The target is a DUF1102 domain-containing protein from Halapricum desulfuricans.

Target sequence: MYRERTATRRTVLGAVGAATVAGTSGCTDILGGGEPVTVRWTLEEVGSDEPLTDGREQELDPGSYFSDGFEIVETTEVAYSIEVLEGPNVNVFVLDERNQDAFDDDEEFTAIEESISIGVSFTEHPGIELDPGTYALIILNGDGEPENA

Starting antibody Fv, numbered sequentially along each chain: VH: DVQLQESGPSLVKPSQTLSLTCSVTGDYNKYTAWSWIRKFPGNRLEYMGYVFYDGDSRYNPSLKSRISITRDTSKNQYYLDLNSVTTEDTATYYCANGLLRYWGQGTLVTVSA VL: DIVLTQSPATLSVTPGNSVSLSCRASQSVSSFLHWYQQKSHESPRLLIKFATTLESGIPSRFSGSGSGTDFTLSINSVETEDFGMYFCQQSYRTPRTFGGGTKLEIK

Every structure and effect described here is computed rather than measured.

What does light-chain S30N/S31T do in CDR-L1? The calculation disfavors it, so the starting design remains the current lead. Like the serines, N30 hydrogen-bonds to the backbone of target S67 and T31 to target D68, so the contacts do not explain the drop.

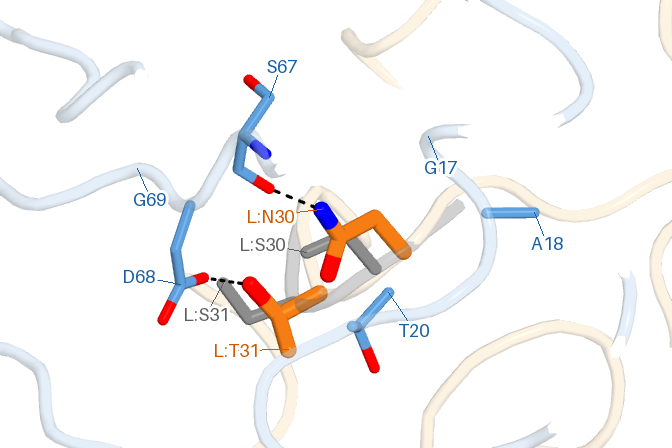
Light-chain S30N/S31T beside target S67, D68 and G69, with old side chains gray, new ones orange and target residues blue. Dashes in these pictures mark polar contacts in a single prediction; a bond that most other predictions lack is treated as absent in the text.

How does heavy-chain Y31F/F52P fare with light-chain S30D/S31T? This mutant is predicted to be severely damaging. In the lead, heavy-chain Y31 rests against target D131, and F52 against target D96, E97 and R98. The mutant cannot be placed reliably. Proline may sacrifice aromatic packing, and light-chain D30 may repel target D68, but neither is tested alone.

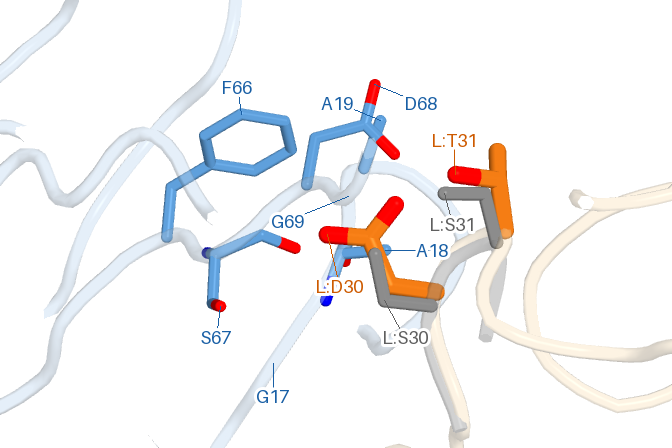
Light-chain S30D/S31T overlaid on the lead's pose, near target F66, S67 and D68.

What about heavy-chain Y31K/L99V with light-chain S31D/T94D? The combination is strongly disfavored, and no dependable complex emerges. In the lead, the heavy-chain positions meet target D131 and E71, while light-chain S31 bonds to target D68 and T94 grazes target D101 and D105. The new aspartates would thus face acids, one plausible cause.

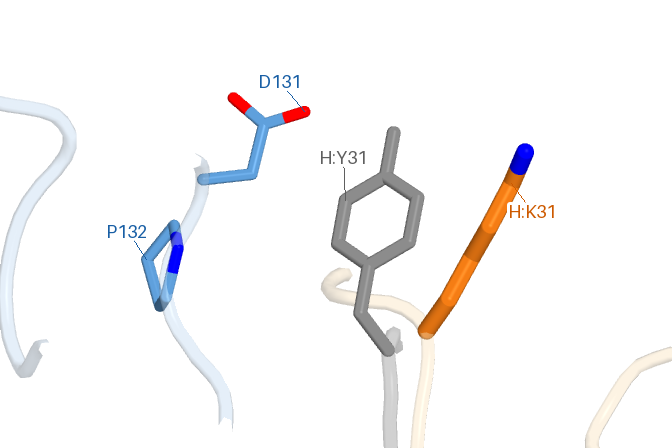
Heavy-chain Y31K overlaid on the lead's pose, beside target D131 and P132.

What follows from heavy-chain Y50R alone, in CDR-H2? It is predicted to be highly damaging. The tyrosine hydrogen-bonds to target D101, and although arginine might seem a good partner for that acid, the mutant has no trustworthy placement. Its length, or a charge near target R98, may be the problem.

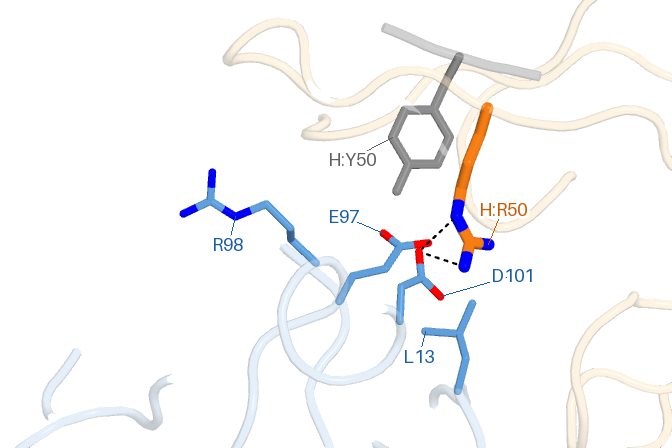
Heavy-chain Y50R with target E97, R98 and D101.

How does light-chain S31N/R96Y compare? It is favored by the calculation and becomes the current lead. In CDR-L1, N31 trades serine's hydrogen bond to target D68 for packing on that residue and a bond to the G69 backbone. In CDR-L3, Y96 gives up arginine's salt bridges to target E97 and D101 and only brushes E97.

The binder also shifts. The backbones of light-chain S91 and Y92 now bond to target Q100, and Y92 bonds to target Y65. Heavy-chain Y50 loses its bond to target D101, while F52 and D56 stop packing against target D96 and R98, respectively. The new hydrogen bonds may outweigh these losses, though neither mutation can be credited separately.

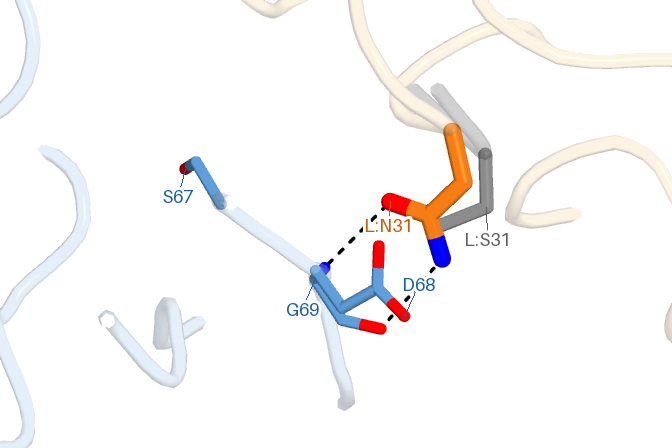
Light-chain S31N beside target S67, D68 and G69.

What happens with heavy-chain L99R/R101K in CDR-H3? The pair is disfavored. R99 keeps leucine's packing against target E71, adding a salt bridge to it and a hydrogen bond to target T134. However, K101 loses arginine's bridge to E71 and finds no stable partner. Moving that bridge to position 99 apparently does not compensate.

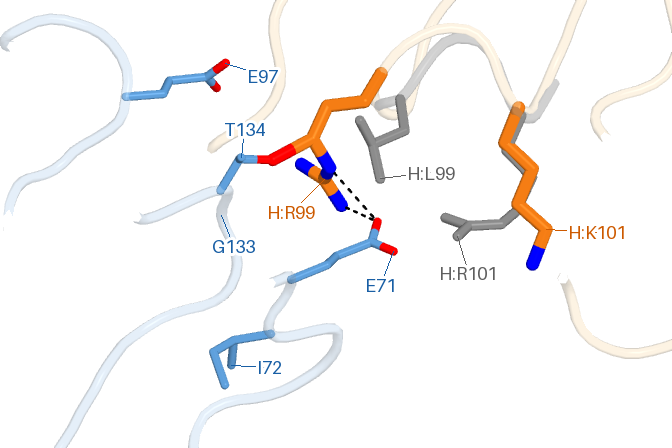
Heavy-chain L99R/R101K near target E71 and T134.

What is the effect of light-chain Y92F in CDR-L3? It is predicted to be tolerated, with essentially no change, and the lead keeps tyrosine. Phenylalanine lacks the hydroxyl and makes only glancing contacts, losing the bond to target Y65 and the backbone bond to target Q100. These bonds therefore seem to contribute little here.

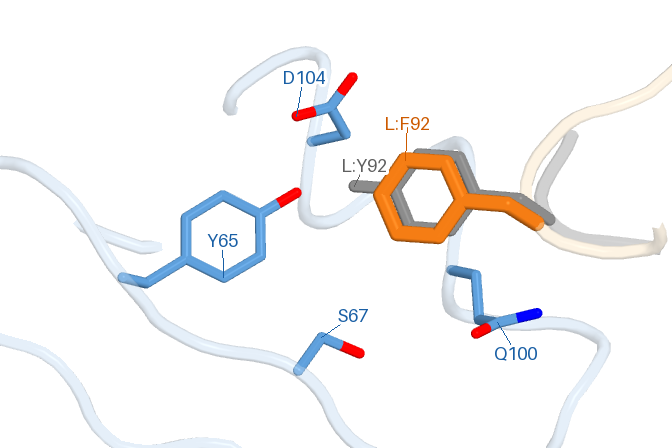
Light-chain Y92F among target Y65, S67, Q100 and D104.

And light-chain F50R, in CDR-L2? The calculation strongly disfavors it. The phenylalanine lies against target G69, F70, E71 and T134, whereas the arginine mutant yields no reliable arrangement. This patch probably needs a flat, nonpolar ring more than another positive charge near E71.

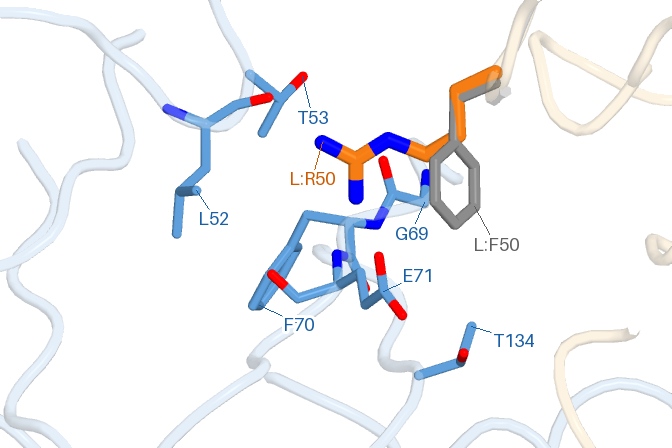
Light-chain F50R overlaid on the lead's pose, against target G69, F70, E71 and T134.

What comes of heavy-chain Y50F/F52W/L99N with light-chain N31Y? Severe damage is predicted, and the binder is modelled on a different surface. Heavy-chain F50 and W52 leave target R98 for the area around E83, and N99 meets target E124 instead of E71. Light-chain Y31 bonds to the backbone of target I118 instead of G69. These new contacts do not appear to replace the original site.

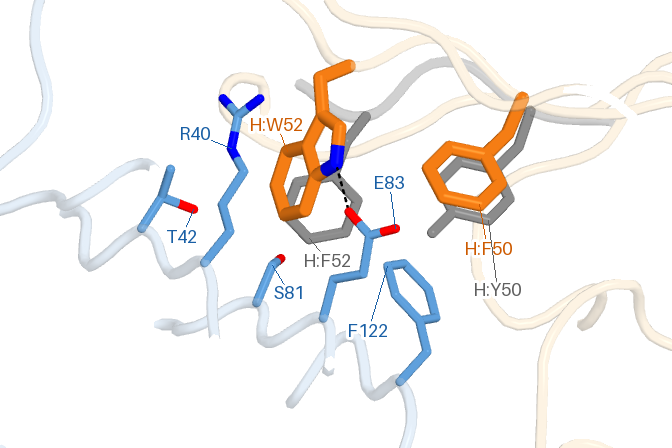
Heavy-chain Y50F/F52W near target R40, E83 and F122, with the lead overlaid on the mutant's pose.

How does heavy-chain Y31K do alongside light-chain S30R/N31D/F50Y? This mutant is heavily disfavored and sits differently on the target. Heavy-chain K31 moves from target D131 and P132 to P51 and L52. Light-chain R30 leaves target S67 to pair with D131, D31 has no lasting contact, and Y50 only skims the surface. Placing an acid beside target D68 may contribute.

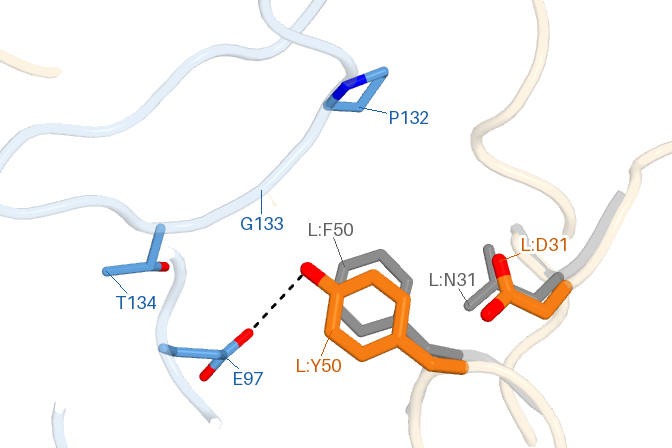
Light-chain N31D/F50Y with target E97, P132, G133 and T134, the lead overlaid on the mutant's pose.

What if heavy-chain N29D/R101N joins light-chain S91W/Y92D? The result is predicted to be very damaging, with no credible placement. In the lead, heavy-chain N29 touches target P132 and R101 pairs with target E71, while the light-chain positions bond to target Q100. Lost charge pairing, extra bulk and added acids are all possible causes.

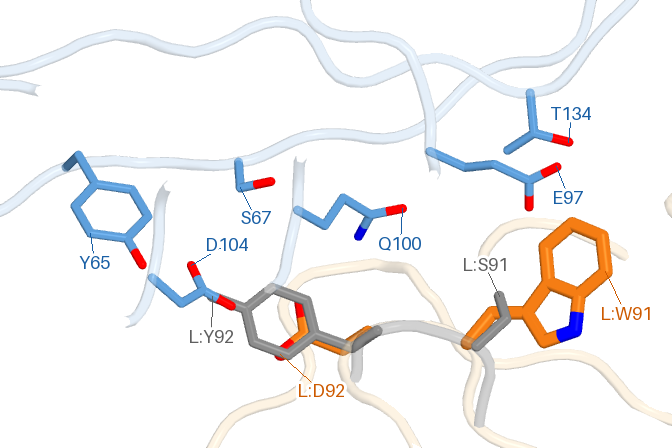
Light-chain S91W/Y92D near target Y65, Q100 and D104.

Where does heavy-chain W34R/R101D with light-chain S30Y/F32Y land? It is strongly disfavored, and its position on the target is uncertain. Heavy-chain D101 would face the like charge of target E71, and W34, which has no steady target contact, probably supports the antibody's core. The light-chain mutations alter S30, bonded to target S67, and F32, nestled against target D68, G69, Q100 and A136. The effects cannot be separated.

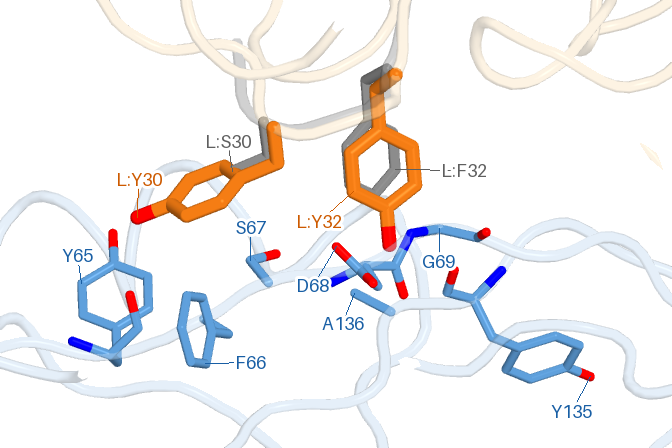
Light-chain S30Y/F32Y overlaid on the lead's pose, near target Y65, S67, D68 and A136.

What does light-chain S30Y do by itself? It is predicted to be advantageous and joins the current lead. Serine's bond to the target S67 backbone gives way to packing across Y65, F66 and S67, suggesting that this strand suits an aromatic ring. Light-chain N31 gains a bond to target D68 and R93 a salt bridge to target D101, while Y92 loses its backbone bond to target Q100. A disfavored combination can therefore conceal a useful mutation.

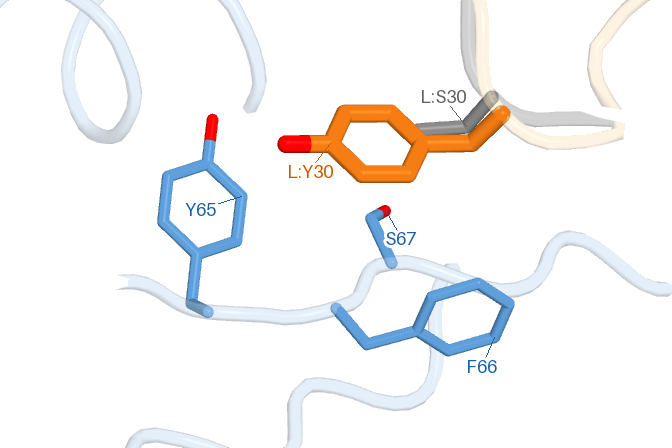
Light-chain S30Y beside target Y65, F66 and S67.

How does heavy-chain K30T/A33P with light-chain Y30F/Y92N turn out? The calculation favors it, making it the current lead. Light-chain F30 keeps the packing on target Y65, F66 and S67, so the hydroxyl seems dispensable. Light-chain N92 gives up bonds to target Y65 and D104, and S91 loses its bond to target Q100. In CDR-H1, heavy-chain position 30 still has no stable contact, and P33 just reaches target E97. The contacts do not explain the gain, and no single mutation can claim it.

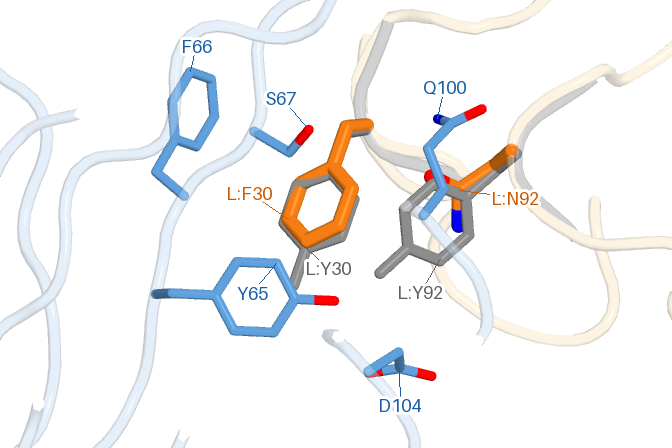
Light-chain Y30F/Y92N with target Y65, F66, S67, Q100 and D104.

The best design, strongly favored over the start, carries heavy-chain K30T/A33P and light-chain S30F/S31N/Y92N/R96Y: VH: DVQLQESGPSLVKPSQTLSLTCSVTGDYNTYTPWSWIRKFPGNRLEYMGYVFYDGDSRYNPSLKSRISITRDTSKNQYYLDLNSVTTEDTATYYCANGLLRYWGQGTLVTVSA VL: DIVLTQSPATLSVTPGNSVSLSCRASQSVFNFLHWYQQKSHESPRLLIKFATTLESGIPSRFSGSGSGTDFTLSINSVETEDFGMYFCQQSNRTPYTFGGGTKLEIK

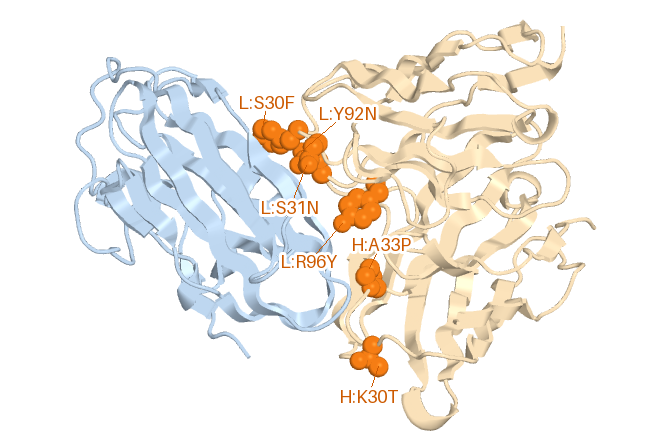
The final complex, with the target pale blue, the binder pale orange and side chains that differ from the start as orange spheres.

Against this target, the predictions favor aromatic rings at light-chain 30, 32 and 50, covering the strand from target Y65 to E71, with light-chain N31 bonding to D68 and G69. Matched charges surround them: heavy-chain R101 and light-chain K49 at target E71, heavy-chain D54 and D56 at target R98, and light-chain R93 at target D104 and D105. Heavy-chain Y31, F52 and L99 add packing, and light-chain T94 and Y96 hydrogen-bond to target D101 and E97. Light-chain 92 appears more permissive.

The predictions argue against arginine at position 50 of either chain. Less certainly, since the evidence comes from combined mutations, they also discourage replacing heavy-chain R101 or adding acids to the light-chain loops that face the target's own acids.